Researcher: The target is peroxynitrite isomerase THAP4 isoform X1 from Hyperolius riggenbachi.

Target sequence: MACEGCKGVPPLNPAVASLAWMLGTWVSDPPGEGEFPSIPSFRYNEEVVISHVGQPMLNFMACSSNAESGKPMHRECGFIRVKPGTNQVAFICAQNIGIVEVEEGVVEGEQLTLTSHSVGRMSFAKDPHVQQVSRIFRLTPEGKLEQIVSMATSCNSAFVLLWISHGHTGFS

Starting nanobody binder, numbered sequentially: EVQLVESGGGLVQAGGSLRLSCVASGIDYDLLAMAWYRQPPGNERDWVATILVKLPQYADSVKGRFTVSRDNAKNTLYLQMNSLEPEDTATYYCWDMRRKIWGQGTLVTVSS

Modelled complex:
Amino acid sequence: MACEGCKGVPPLNPAVASLAWMLGTWVSDPPGEGEFPSIPSFRYNEEVVISHVGQPMLNFMACSSNAESGKPMHRECGFIRVKPGTNQVAFICAQNIGIVEVEEGVVEGEQLTLTSHSVGRMSFAKDPHVQQVSRIFRLTPEGKLEQIVSMATSCNSAFVLLWISHGHTGFS
Amino acid sequence: EVQLVESGGGLVQAGGSLRLSCVASGIDYDLLAMAWYRQPPGNERDWVATILVKLPQYADSVKGRFTVSRDNAKNTLYLQMNSLEPEDTATYYCWDMRRKIWGQGTLVTVSS
């Protein structure tokens, strides 16, 4: 009943087997790039941890920092689920900018495409307000996890946030 | 070795339509994450539309008038522009978000 000290990692739940390629600790290499209208592009370091405990979902956590200054930037956490018997995927995510979102889409091979189904926002979130998120996760032939994120905001000039992550599976 | 070539620009009267094409050259090229930008005379490049696989996003200034699409068999990205306004006058560029490659641009001039 209690956690055993010598217990290994539980088997991956079959419900998320189509996402097994996402598992690991991924560290940006080279640093990711963010591009926004009307401001200079920037580089960021990012760590993404995708793990599980044998439940029918994956755990997701991402932390980034400015590559030049080292200051903390974006953080996300959440869960990734698969509709049983389908390639339909949902990503339930909370972001440190004060939003929660459910993204939905499909997995095809080692590529996951997602767009926001719903976005909730804290009442005192600062402008510009994120209204839509779209992203791709893709395992490259080189074994890196690539992520591209595009955000549409509430102002007349939409911001497109591109987070490009190139990483390795870390030691697990 | 991979190039993006835009075409379809030209002079059009306000209220008119144009369809821009962006052809990717290179064997086994894909267009998974692509965008259209435009640069009005004397101004910075502005985002117009993004398409991630088959999920489009649009700048507020073009929503309802412009449609981005992709034909994978032809390695071609399209921008259908309807109800054109003089403010749409710009050089239009396609952008490959993953490879960070710009096309050379195609000029659109909208006369009143």
């Amino acid at each position: 009943m209690a956690c055993e000290g010598c217990k290994g990692v539980p088997p991956l739940n079959p419900a998320v087997a189509s996402l097994a390629w996402m598992l690991g600790t991924w560290v940006s290499d080279p640093p990711g790039e963010g591009e926004f209208p009307s401001i200079p592009s920037f580089r960021y370091n990012e760590e993404v941890v995708i793990s599980h405990v044998g439940q029918p979902m994956l755990n997701f956590m991402a932390c980034s920092s400015n590559a030049e200054s080292g200051k903390p930037m974006h953080r996300e956490c959440g869960f990734i689920r698969v509709k049983p018997g389908t390639n339909q995927v949902a990503f339930i995510c909370a972001q440190n900018i004060g939003i929660v979102e459910v993204e939905e889409g499909v997995v095809e091979g080692e590529q996951l495409t997602l767009t926001s189904h719903s976005v909730g926002r804290m009442s005192f979130a600062k402008d510009p307000h994120v209204q839509q998120v779209s992203r791709i996760f893709r395992l490259t032939p080189e074994g890196k996890l690539e992520q591209i994120v595009s955000m549409a905001t509430s102002c007349n000039s939409a911001f497109v946030l591109l987070w490009i992550s190139h990483g390795h599976t870390g030691f697990s | 070795e991979v190039q993006l070539v835009e075409s379809g620009g030209g002079l059009v009267q306000a209220g008119g339509s144009l369809r821009l094409s962006c052809v990717a050259s290179g064997i086994d090229y894909d267009l998974l994450a692509m965008a259209w930008y435009r640069q009005p005379p004397g101004n910075e490049r502005d985002w117009v539309a993004t398409i991630l696989v088959k999920l489009p996003q649009y700048a507020d200034s073009v929503k309802g008038r412009f449609t981005v699409s992709r034909d994978n068999a032809k390695n071609t990205l399209y921008l259908q522009m309807n109800s054109l306004e003089p403010e749409d006058t710009a050089t239009y560029y396609c952008w490959d978000m993953r490879r960070k490659i710009w096309g050379q641009g195609t000029l659109v001039t909208v006369s009143s």

Modeller: All structures and effects on binding here are computed, not measured.

Researcher: Does A33I, in CDR1, strengthen binding to the target?

Modeller: No, predicted binding gets weaker. Binder Ala33 grazes target Ile136 and Ile148, and the mutant has no reliable pose. There may be little room for a larger side chain.

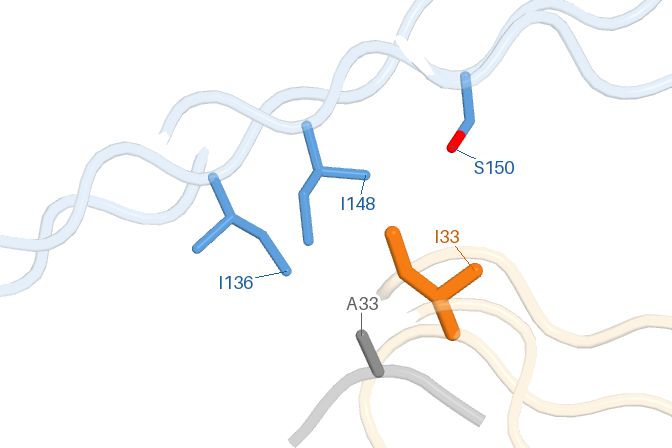
A33I beside target Ile136 and Ile148, with the old side chain gray, the new one orange and target residues blue. These views use one predicted model apiece and draw its polar contacts as dashes; the discussion ignores those that don't recur across predictions.

Researcher: Is T50S, in CDR2, worth pursuing?

Modeller: Not for binding, which is predicted to be about unchanged. Binder Thr50 only brushes target Ser150 and Val160, and serine finds no lasting partner. The binder shifts, trading some contacts for others.

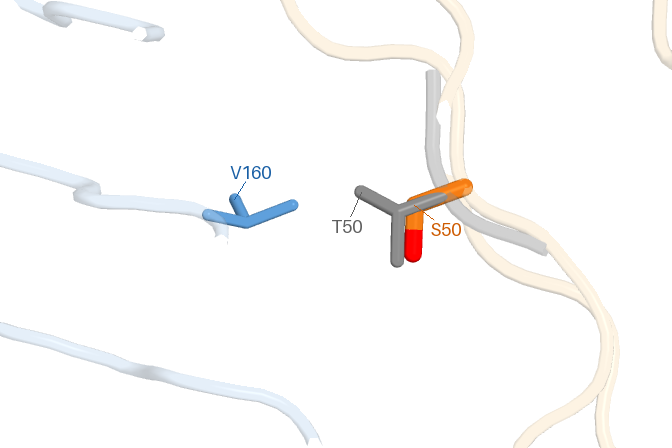
T50S near target Val160, with the old binder overlaid on the new pose.

Researcher: What's the effect of L55P, in CDR2?

Modeller: Neutral, as modelled. Binder Leu55 rests against target Thr115, whereas proline only skims target Gln132 in a shifted pose. Leucine itself seems dispensable.

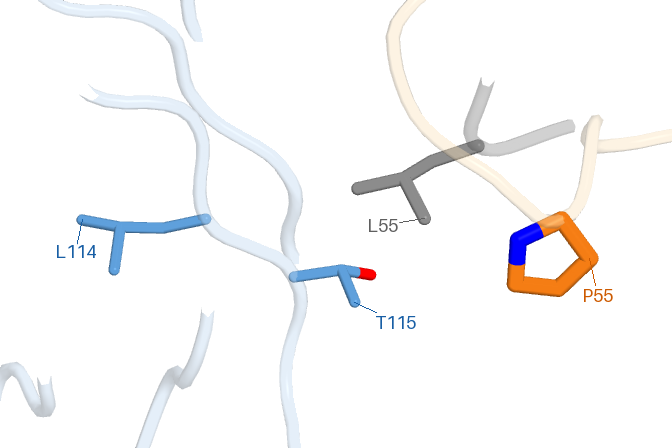
L55P beside target Leu114 and Thr115.

Researcher: Does L52Y, in CDR2, strengthen binding?

Modeller: No, it is predicted to weaken it. Binder Leu52 lies along a target strand at Ser134, Arg135 and Ile136. With tyrosine the binder cannot be placed confidently, perhaps because the rigid ring fits poorly.

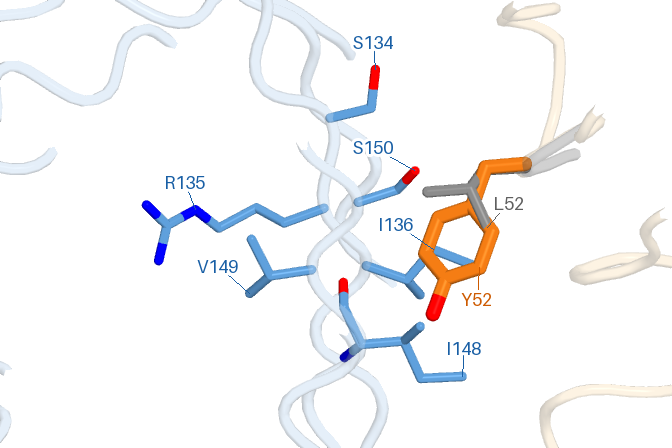
L52Y overlaid on the parent's pose, near target Ser134, Arg135 and Ile136.

Researcher: Is L52K worth pursuing?

Modeller: No, it is predicted to bind far worse. No dependable pose replaces leucine's strand contacts. Burying lysine's charge would plausibly be costly, since charged groups prefer water.

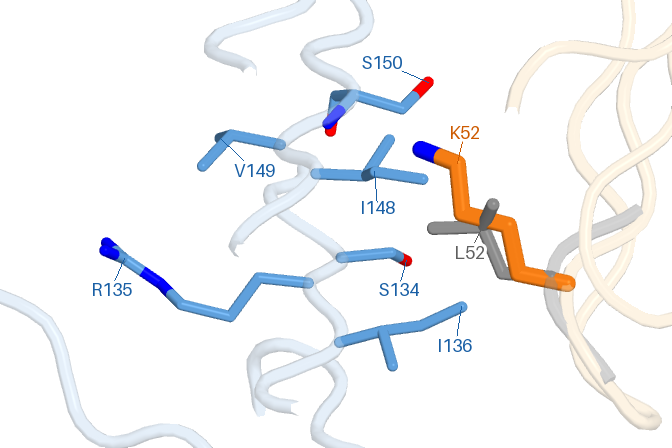
L52K overlaid on the parent's pose, near target Ser134, Arg135 and Ile136.

Researcher: And the effect of L52D?

Modeller: Negative, in the prediction, again without a convincing pose. Both charges fare badly, suggesting that this stretch of strand prefers a nonpolar partner.

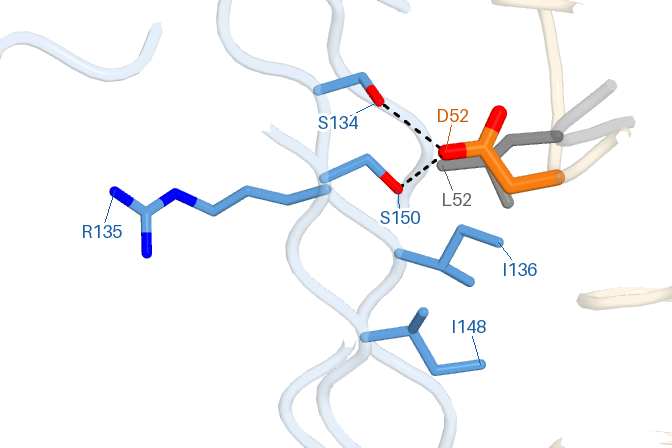
L52D beside target Ser134, Arg135 and Ile136.

Researcher: Do L52M and L55V together strengthen binding?

Modeller: Yes, predicted binding improves, and this mutant replaces the starting design as the parent. Binder Met52 keeps leucine's contacts and also reaches target Ile148, Val149 and Ser150, while Val55 stays against target Thr115. As the pose shifts, binder Val53 and Lys54 also meet Thr115, and Lys100 loses its packing against target Glu33. Methionine's flexible, nonpolar chain may suit the site, but neither mutation can be credited alone.

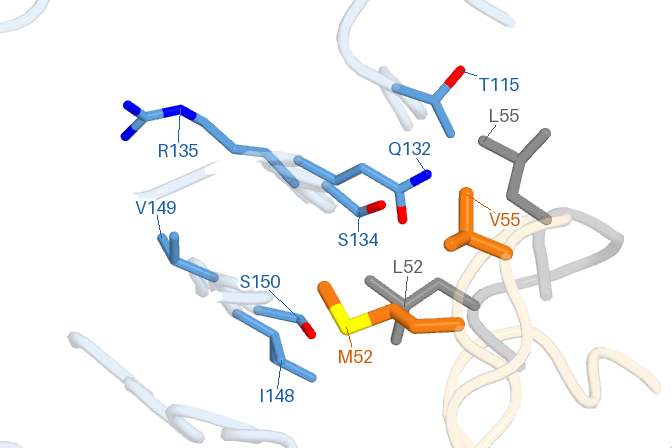
L52M and L55V with target Thr115, Ser134, Ile148 and Ser150.

Researcher: Is L32D, in CDR1, worth pursuing?

Modeller: Not for binding; the prediction is about level. Binder Leu32 sits against target Thr113, while aspartate only grazes target Gln111 and Ile136. The pose moves, and regained packing by binder Lys100 may offset lost CDR2 contacts.

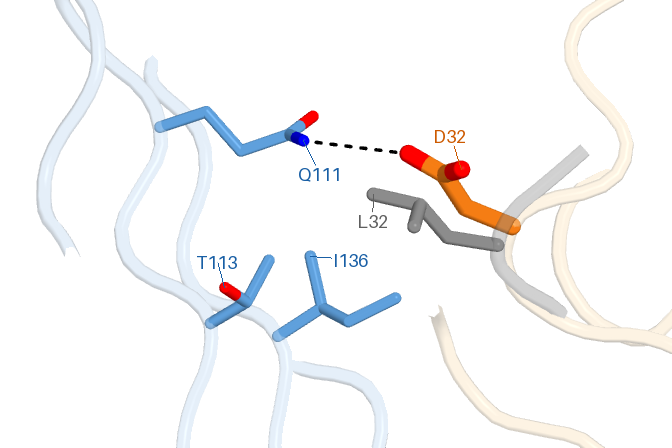
L32D beside target Gln111, Thr113 and Ile136.

Researcher: What's the effect of Q57E, in CDR2?

Modeller: Negative for predicted binding. Both side chains lie against target Ala152, so the added charge may be the problem. Elsewhere, binder Lys54 and Asp60 lose target Thr115 and Asn156 respectively, although Lys100 regains packing against target Glu33.

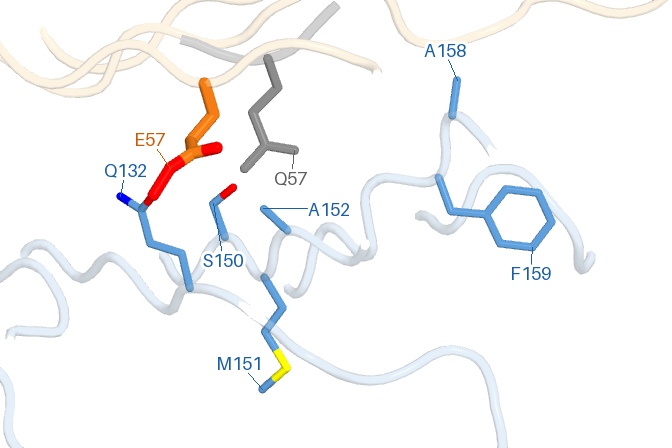
Q57E beside target Gln132, Ser150 and Ala152.

Researcher: Does V55A strengthen binding?

Modeller: No, modelled binding gets weaker. Binder Val55 leans on target Thr115, which alanine hardly reaches, and binder Val53 and Lys54 lose it too. Alanine may be too small to support this loop, though proline's earlier tolerance suggests that direct contact with Thr115 isn't everything.

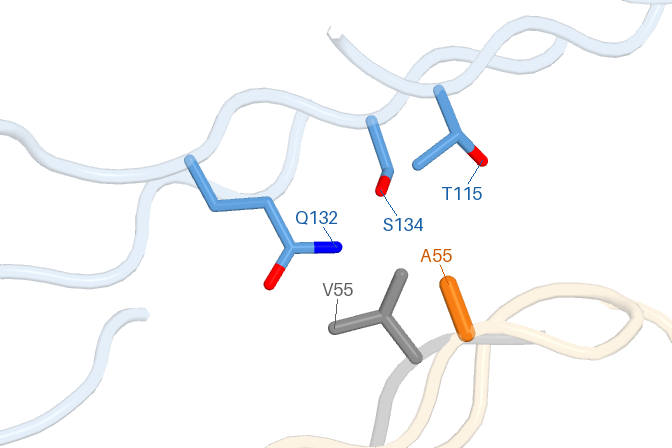
V55A beside target Thr115 and Gln132.

Researcher: Is L32M with K100A, in CDR3, worth pursuing?

Modeller: No, it is expected to bind far worse. In the parent, Leu32 contacts target Thr113 and Lys100 forms a salt bridge with target Glu33; the mutant has no trustworthy pose. Losing that charge pair is a plausible cause, but the two mutations aren't tested separately.

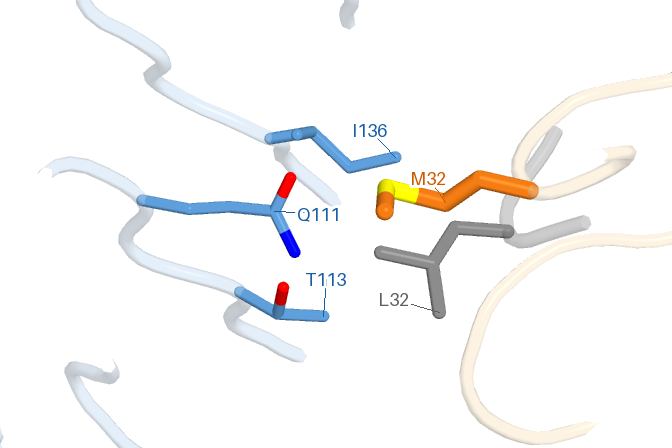
L32M beside target Gln111, Thr113 and Ile136.

Researcher: What's the effect of R98A, in CDR3?

Modeller: Negative, as computed. Binder Arg98 forms a salt bridge with target Glu146 and lies against target Ile148 and Arg138, despite the latter's like charge. Alanine keeps only Ile148, and the binder shifts, losing some CDR2 contacts. Arginine's bridge and reach apparently outweigh the repulsion.

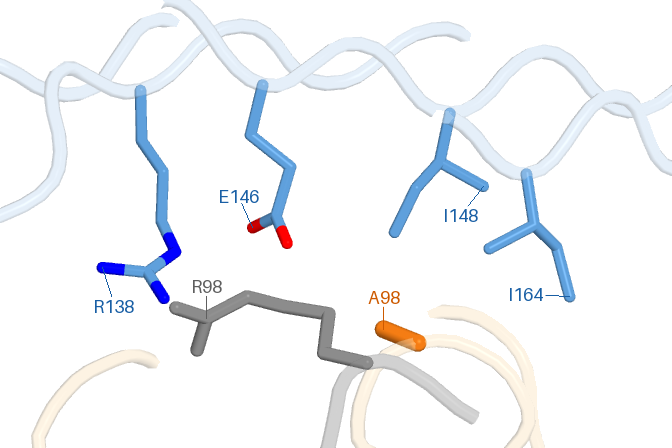
R98A beside target Arg138, Glu146 and Ile148.

Researcher: Do D30T and L32F, both in CDR1, strengthen binding?

Modeller: No, predicted binding stays about the same. Binder Thr30 loses aspartate's faint touch on target Gln111, while Phe32 trades target Thr113 for Gln111, Ile136, Arg138 and Ile148. In the shifted pose, binder Gln57 and Trp95 gain contacts, but Val53 and Lys54 leave target Thr115. Wider contact need not mean a better design, and neither mutation is kept.

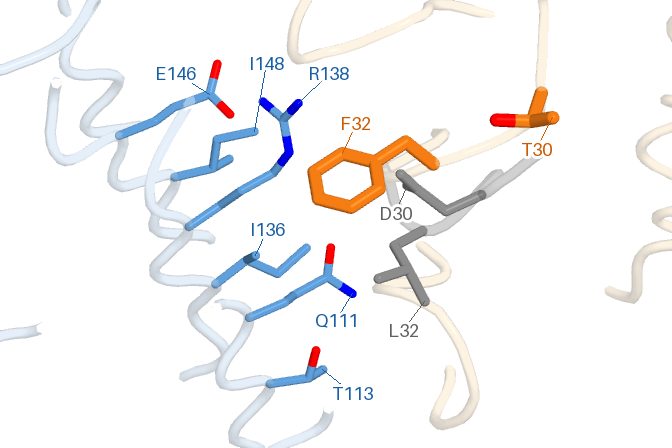
D30T and L32F with target Gln111, Thr113, Ile136 and Arg138.

Researcher: Is R98N worth pursuing?

Modeller: No, predicted binding is far worse, with no credible pose. Like alanine, asparagine cannot form the salt bridge to target Glu146. The contacts don't explain why it suffers more.

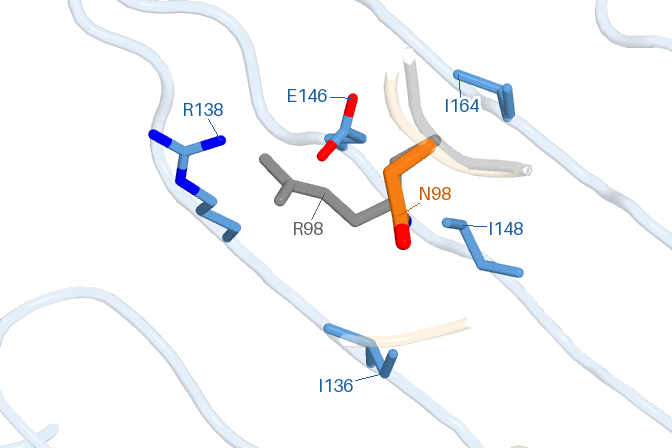
R98N overlaid on the parent's pose, near target Arg138, Glu146 and Ile148.

Researcher: What's the effect of Q57M?

Modeller: Positive, by prediction, and this becomes the parent. Binder Met57 rests on target Ala152 just as glutamine does, so the contacts alone don't explain the gain. Given glutamate's poorer result, a less polar side chain may suit that alanine's methyl group.

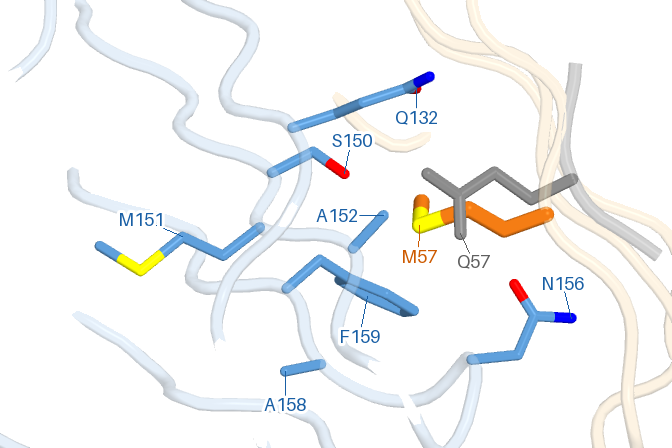
Q57M beside target Gln132, Ser150 and Ala152.

Researcher: Does V53N, in CDR2, strengthen binding?

Modeller: Yes, modelled binding strengthens, and the mutation joins the parent. Binder Val53 touches target Thr113, Thr115 and Ile136. Asparagine keeps only Thr113 but adds a hydrogen bond to it, which valine's side chain cannot make. That polar match seems worth more than the lost packing.

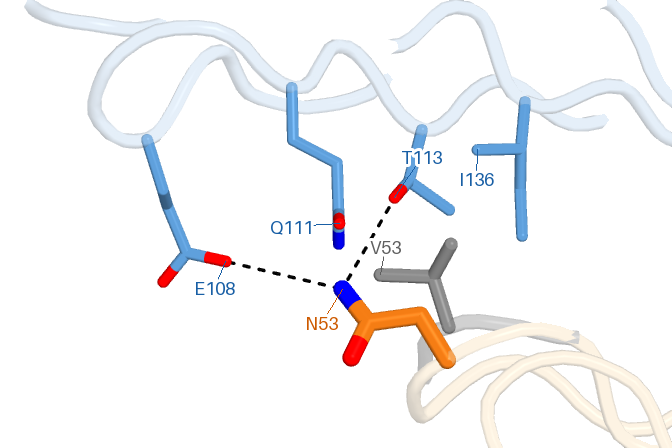
V53N near target Thr113 and Ile136, with the old binder overlaid on the new pose.

Researcher: Is A33R worth pursuing?

Modeller: No, it is predicted to bind far worse. Binder Ala33 now nestles against target Ile148, and arginine leaves the pose uncertain. As with isoleucine, crowding is a likely cause, here perhaps compounded by charge.

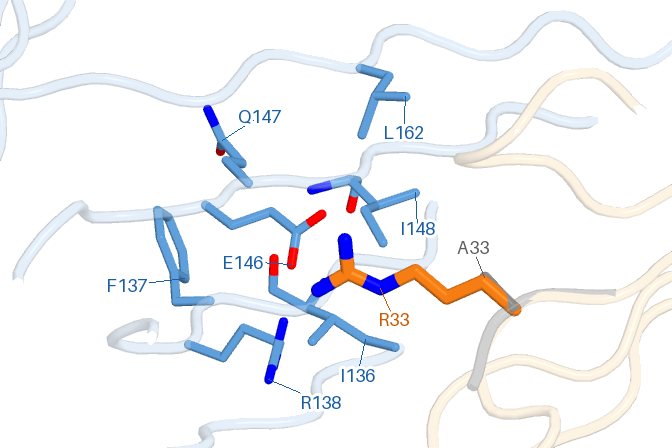
A33R overlaid on the parent's pose, near target Ile136, Arg138 and Ile148.

Researcher: Which design comes out best?

Modeller: The one carrying L52M, V53N, L55V and Q57M. Its predicted binding is far better than the starting design's, with moderate confidence in the interface.

Final sequence: EVQLVESGGGLVQAGGSLRLSCVASGIDYDLLAMAWYRQPPGNERDWVATIMNKVPMYADSVKGRFTVSRDNAKNTLYLQMNSLEPEDTATYYCWDMRRKIWGQGTLVTVSS

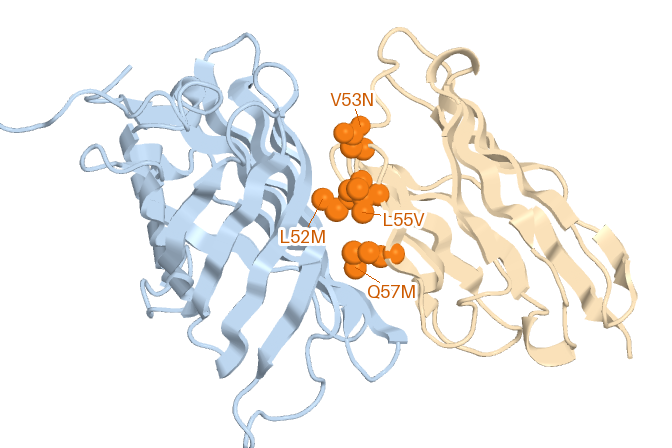
The final complex, with the target pale blue, the binder pale orange and the mutated side chains as orange spheres.

Researcher: What does this target want from a binder?

Modeller: The predictions favor mostly nonpolar CDR2 side chains across the target's strands: Met52 on target Ser134 to Ile136 and Ile148, Val55 on target Thr115, and Met57 on target Gln132 and Ala152. In CDR1, they favor a small Ala33 against target Ile148.

They also favor specific polar pairs: binder Asn53 with target Thr113, binder Arg98 with target Glu146 and, less certainly, binder Lys100 with target Glu33.

On the binder, they argue against bulk at 33, charge or tyrosine at 52, alanine at 55, glutamate at 57 and giving up the salt bridge at 98.